# Minibinder substitutions against a MoaD/ThiS family protein

The target was a MoaD/ThiS family protein from Planctomycetia.

Target sequence: MINITVEFFGIPRQRTGEAEASVSLGNDQGTLAGLLHQLSRDFIDFGDTCVVDGQLDPLYIANRDGEEFLTDPASTLKDGDRILILSSDAGG

Starting binder: QDFEAFMEENLELLQELAENPEVDIRDVYEFAMQALDEIRARWEAYAPGDETPEESRKRRELFRMIAKAVDPIEQAALAEQ

Folding the sequences together gives this model.
Amino acid sequence: MINITVEFFGIPRQRTGEAEASVSLGNDQGTLAGLLHQLSRDFIDFGDTCVVDGQLDPLYIANRDGEEFLTDPASTLKDGDRILILSSDAGG
Amino acid sequence: QDFEAFMEENLELLQELAENPEVDIRDVYEFAMQALDEIRARWEAYAPGDETPEESRKRRELFRMIAKAVDPIEQAALAEQ
């Protein structure tokens, strides 16, 4: 079991109604995809609008506490990670 | 080092633009999104393995500060619809 803190910004924050959420994942679900799946269950509107096929919609991006951007749904997460979900102009 | 300076300059400009009543908040939001995209592009070219622990911590703080500066800009821009 790993515990992840997620910070929401911009539209993701609007869709969850929260600036921050705590998420617990099974050790075998400790990936970006696993996190997004759990967030979609916890915040239905976020899941309906910001997550597509187990990945963030291209308008958004995840970042591990200012260390790196996460795009691969298989990216591994660790207990105590802080994941920022924010709007991105990745289509540029 | 160049990456850190780039982030600091964008943070300062975002804060300045957000406080300027003569600038349309939607224009500030577009600048903020471009700044984040440029940060991401430079990040992909940047090799953080050479950072000292202190440099790494400052980079993470700067990114978090930028994300926090963008949030109220985005909320205000969305409110105008």

All structures and binding effects described here were computed predictions, not experimental measurements.

## Around the target's Glu67 and Asp89

The first design, Met33Leu with Arg60Lys, ranked about level with the starting binder, which remained the template. Leu33, in binder helix 2, kept methionine's contact with the target's Ser87 and also reached Asp89. Lys60, in helix 3, still lay against the target's Gly66 and Glu67 and added salt bridges to Asp65 and Glu67, without evident benefit.

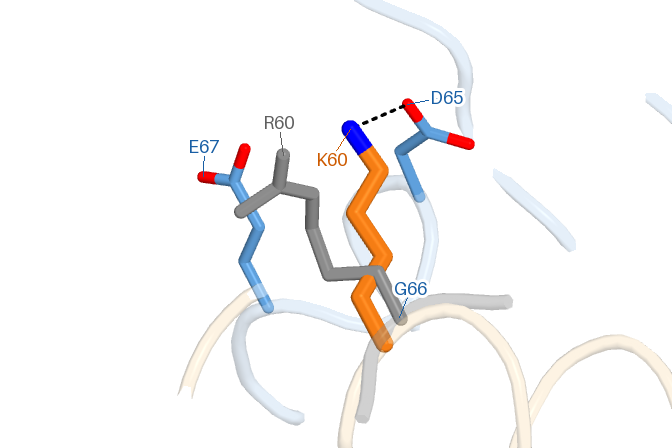
Arg60Lys beside the target's Asp65, Gly66 and Glu67, with the old side chain gray, the new one orange and target residues blue. In every panel, a dashed line is a polar contact in that particular model; only those that persist from model to model count as bonds in the text.

Met33Leu with Ser56Arg was predicted to bind better and became the template. Leu33 behaved as before. In helix 3, Ser56 had made no lasting contact, whereas the longer, positive Arg56 formed a salt bridge with the target's Glu67. The binder's Arg60 also gained a salt bridge and a backbone hydrogen bond to the target's Asp65. Since Leu33 had appeared in the earlier tie, Arg56 was the likelier contributor.

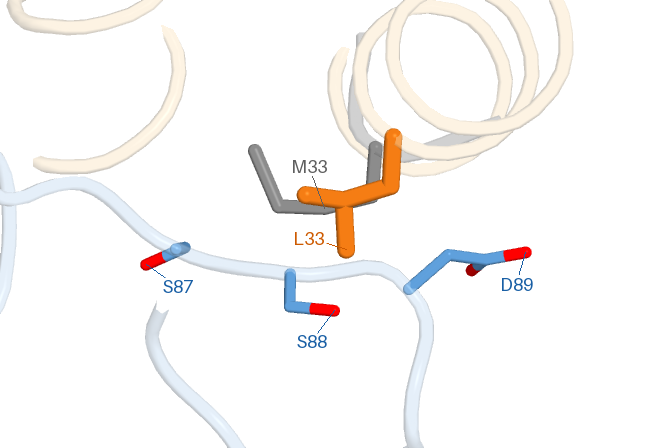
Met33Leu with the target's Ser87, Ser88 and Asp89.

Val23Ala, Trp43Met, Arg60Ile and Gln75Asp together left predicted binding about unchanged and were not kept. Loop position 23 stayed off the interface. Met43, in helix 2, covered the target's Gly66, Glu67 and Phe69 but lost tryptophan's contact with Glu68. Ile60 kept the packing while surrendering arginine's salt bridges. Asp75, in helix 3, gave up a hydrogen bond to the target's Gly10 backbone and paired with Arg13, so gains and losses may have cancelled.

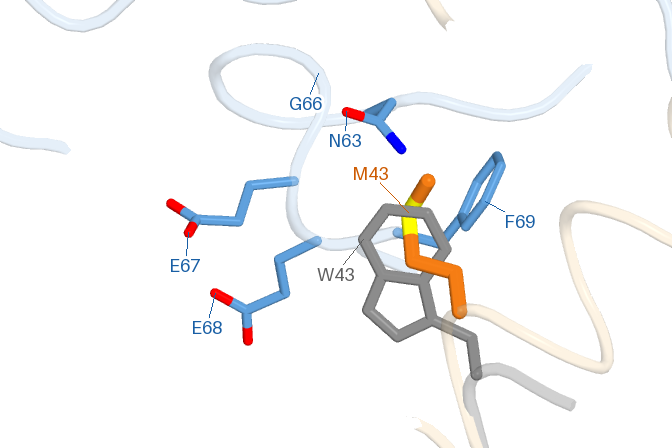
Trp43Met with the target's Asn63 and Gly66 through Phe69.

Asp37Glu with Arg40Gln, both in helix 2, ranked much like the template, which stayed in place. Asp37 had only grazed the target's Asp89, while Glu37 pressed against it, bringing like charges together. Gln40 retained the target's Phe69 but lost arginine's contact with Ile61 and hydrogen bond to Ser88. These apparent drawbacks did not show in the outcome.

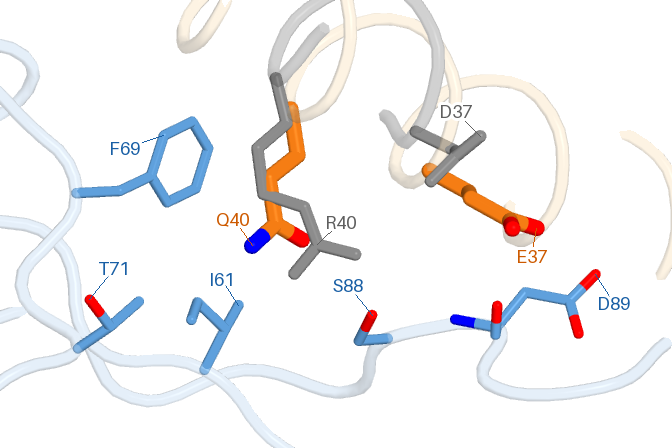
Arg40Gln and Asp37Glu with the target's Ile61, Phe69, Thr71, Ser88 and Asp89.

Arg56His with Lys68Val was predicted to bind about equally well and was set aside. His56 replaced the salt bridge to the target's Glu67 with a hydrogen bond and packing, suggesting that a polar partner could serve there without a full charge. Position 68, in helix 3, only brushed the target's Phe9 with either side chain.

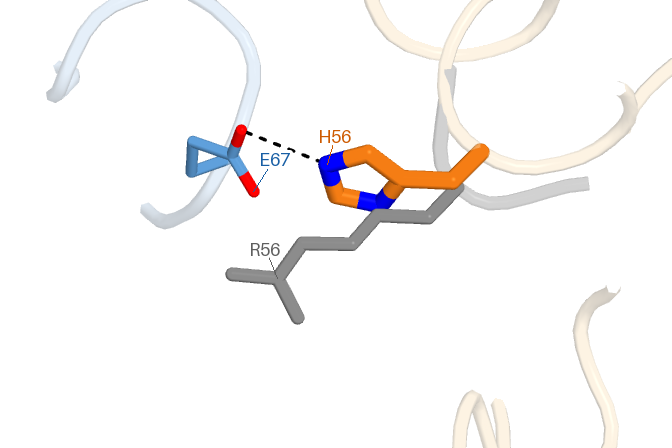
Arg56His beside the target's Glu67.

## The target's hydrophobic surface and the binder's periphery

Ala67Val with Leu78Ile, both in helix 3, was predicted to improve binding, and both were carried forward. Alanine had touched only the target's Phe9. The larger Val67 also reached Leu86, which the binder's Phe63 stopped contacting. Ile78 kept leucine's contact with the target's Ile11 and added Gln14. A snugger fit of nonpolar side chains was a plausible cause, though neither substitution was tried alone.

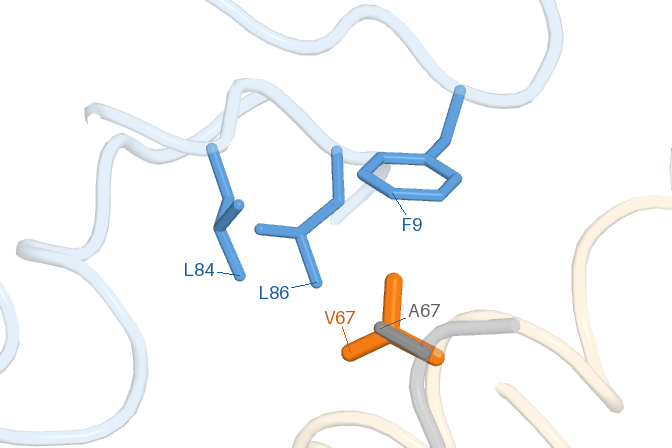
Ala67Val with the target's Phe9, Leu84 and Leu86.

Tyr29Phe, Trp43Met, Arg60Ile and Ala76Lys ranked better as a group and formed the next template. Phe29, in helix 2, lost tyrosine's faint contact with the target's Ser87, and position 76, in helix 3, remained clear of the target. Met43 lay on the target's Glu67, Glu68 and Phe69 but no longer Gly66, while Ile60 kept its packing without the salt bridge to Glu67. The binder's Leu33 gained the target's Ser88. These contacts did not readily explain the gain, especially as Met43 and Ile60 had already featured in a tie.

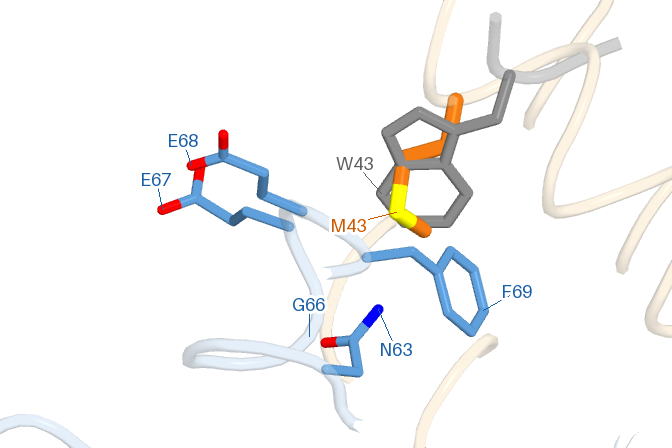
Trp43Met beside the target's Asn63, Gly66, Glu67, Glu68 and Phe69.

Asp2Ser with Glu44Asn made no appreciable difference to predicted binding, and the template stood. Neither position, in helices 1 and 2 respectively, held a steady target contact before or after. Elsewhere, the binder's Leu33 lost the target's Asp89, and its Glu74 lost a hydrogen bond to the target's Ile11 backbone.

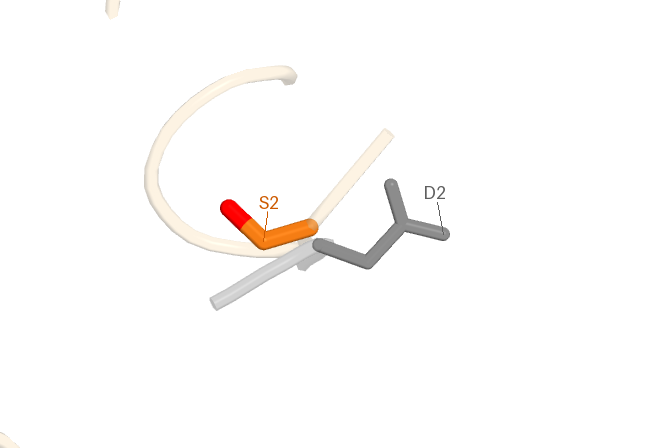
Asp2Ser, with no target residue near enough to draw.

## Helix 3 and the target's Phe9 to Arg13 stretch

Phe63Met with Asp71Arg was predicted to bind far worse and was rejected. The binder's Phe63 had covered the target's Asn63, Gly66 and Phe69, whereas Met63 reached only Phe69. Asp71 had rested on the target's Phe9, hydrogen-bonded to the Gly10 backbone and formed a salt bridge with Arg13. Arg71 put a positive charge beside Arg13 and paired with the target's Glu7 instead, and the binder shifted position. Both the charge reversal and the lost ring could have contributed.

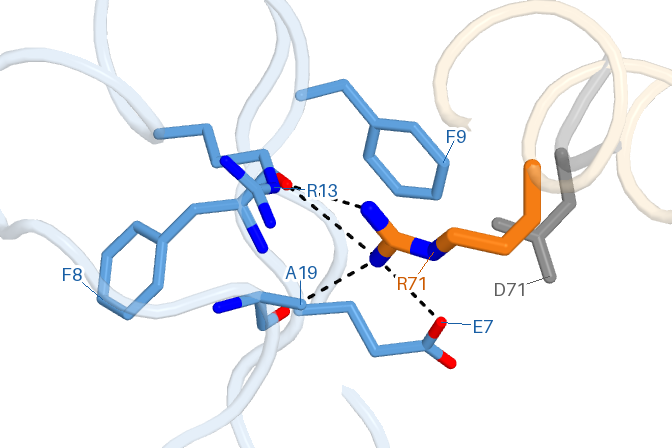
Asp71Arg with the target's Glu7, Phe8, Phe9, Arg13 and Ala19, the old binder overlaid on the new pose.

Ile60Met, Phe63Leu, Asp71Glu and Glu74Pro together ranked far worse and were dropped. The model could not place this binder reliably, so its new contacts were unknown. In the template, Ile60 and Phe63 had packed around the target's Gly66, Asp71 had engaged Arg13, and Glu74 had touched Gly10 and hydrogen-bonded to Ile11 and Ser87. Proline could not offer those side-chain bonds and may also have distorted helix 3.

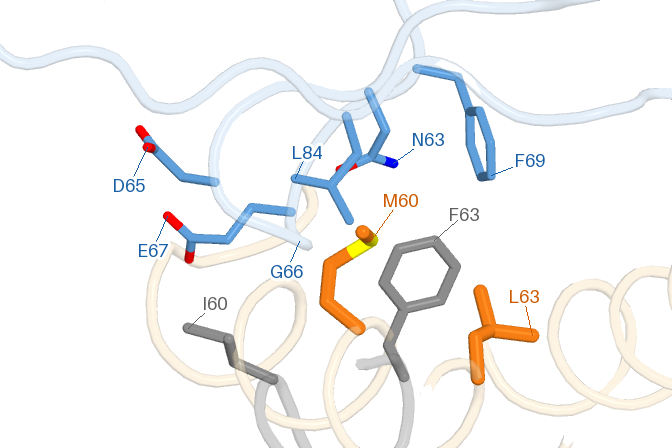
Ile60Met and Phe63Leu overlaid on the template's pose, near the target's Asn63, Asp65, Gly66, Glu67, Phe69 and Leu84.

Arg56Asn with Asp71Glu was predicted to impair binding severely and was discarded. No dependable pose emerged. Asn56 removed the charge that had paired with the target's Glu67, while Glu71 kept its charge but was one carbon longer. Because histidine had been tolerated at 56, suspicion fell more on position 71, where exact reach toward the target's Gly10 and Arg13 may have mattered.

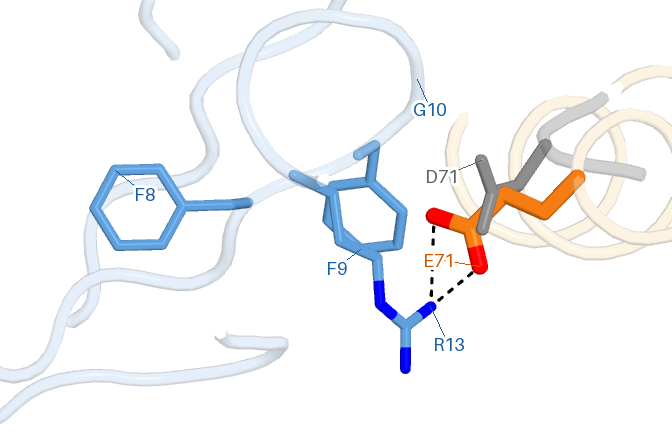
Asp71Glu with the target's Phe8, Phe9, Gly10 and Arg13.

Leu33His with Asp71Trp also ranked far below the template and was not adopted. Its placement was uncertain. His33 put a polar ring where leucine had lain along the target's Ser87 to Asp89. Trp71 replaced the small acid facing the target's Arg13 with a bulky, neutral group that could not form that salt bridge.

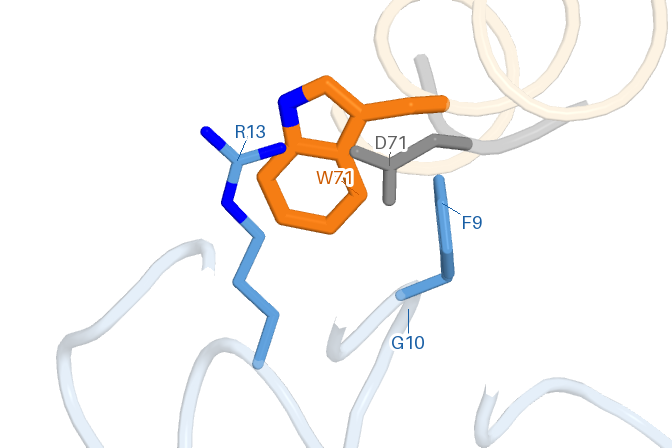
Asp71Trp with the target's Phe9, Gly10 and Arg13.

## Where helices 2 and 3 meet the target's strands

Arg40Lys, Arg56Glu, Phe63Leu and Arg64Leu were predicted to bind far worse, leaving the template unchanged. The binding geometry was unresolved. Lys40 kept the charge but changed the shape of a residue that had rested on the target's Ile61 and Phe69. Glu56 would have faced the target's Glu67 with a like charge, Leu63 removed the aromatic ring, and Leu64 could not keep arginine's salt bridge to the target's Glu7. No single cause could be separated.

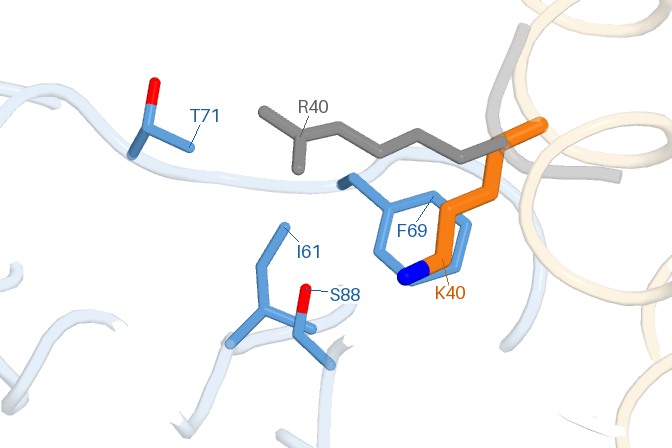
Arg40Lys overlaid on the template's pose, with the target's Ile61, Phe69, Thr71 and Ser88.

Gln34Arg, Met43Phe, Arg59Phe and Asp71Asn ranked far worse and were not retained. Again the model found no trustworthy arrangement. Gln34, in helix 2, had only skimmed the target's Asp89, and Phe43 put a rigid ring where methionine had packed on Glu67 through Phe69. Phe59 and Asn71 removed the charges that had paired with the target's Glu67 and Arg13 respectively, a plausible source of the loss.

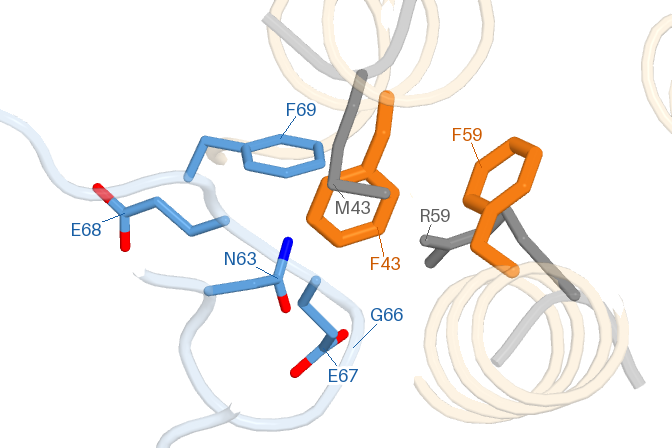
Met43Phe and Arg59Phe overlaid on the template's pose, with the target's Asn63 and Gly66 through Phe69.

Leu36Lys with Glu74Arg was predicted to impair binding greatly and was rejected. Leu36, in helix 2, had sat on the target's Leu86, a surface poorly suited to a charge, and Lys36 made no stable contact. Arg74 abandoned the target's Gly10 and Ile11, touching Ser87 and hydrogen-bonding to the Ser88 backbone. The binder moved, and its Leu33 lost the target's Ser87 to Asp89.

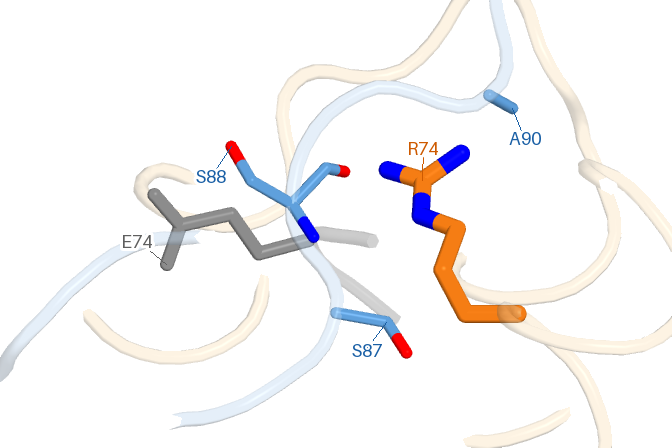
Glu74Arg with the target's Ser87, Ser88 and Ala90, the old binder overlaid on the new pose.

Glu44Asn with Pro72Arg was predicted to bind better and was kept. Asn44 made only a glancing contact with the target's Phe69, where glutamate had made none, and position 72 stayed off the interface. The binder's Glu74 lost its hydrogen bond to the target's Ile11, so contacts did not explain the gain. Since Glu44Asn had appeared in a tie, removing proline from helix 3 may have helped by steadying that helix.

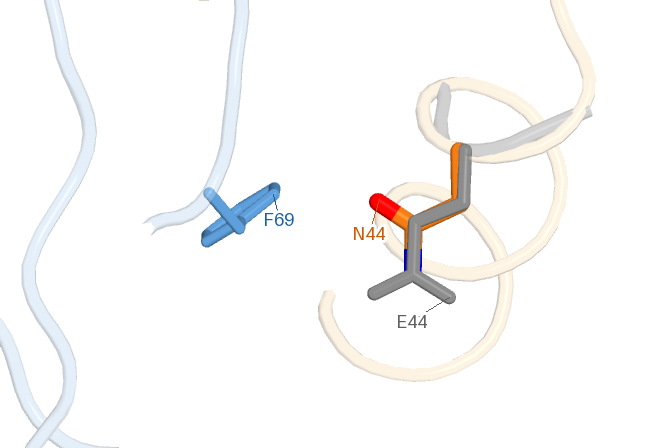
Glu44Asn near the target's Phe69.

## The whole interface

That last design was the best overall, ranking far better than the starting binder, with a confidently predicted interface.

Final binder: QDFEAFMEENLELLQELAENPEVDIRDVFEFALQALDEIRARMNAYAPGDETPEERRKRIELFRMIVKAVDRIEQKAIAEQ

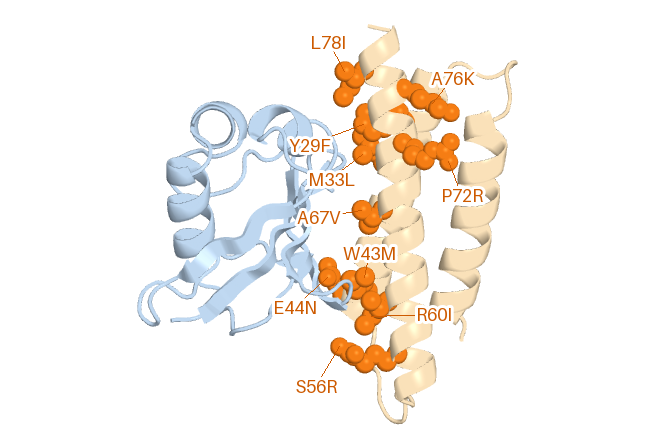
The final complex, with the target pale blue, the binder pale orange and side chains that differ from the start as orange spheres.

The predictions favored nonpolar binder side chains across the middle of the site: Leu36 on the target's Leu86, Phe63 on Asn63, Gly66 and Phe69, and Val67 on Phe9, Leu84 and Leu86. Around them, the binder's Leu33, Met43 and Ile78 covered the target's Ser87 to Asp89, Gly66 to Phe69, and Ile11 respectively. Binder position 60 accepted a basic or nonpolar residue, and position 40 arginine or glutamine.

They also favored matched polar partners: binder Arg56 and Arg59 for the target's Glu67, Arg64 for Glu7, Glu74 for Ser87, and especially a short acid, Asp71, for Gly10 and Arg13. Every design that replaced Asp71, Phe63 or Glu74 ranked far worse, although always alongside other substitutions. On that evidence, the changes to avoid were replacing those residues, putting a charge against the target's Leu86, setting like charges opposite its Arg13 or Glu67, and placing proline within helix 3.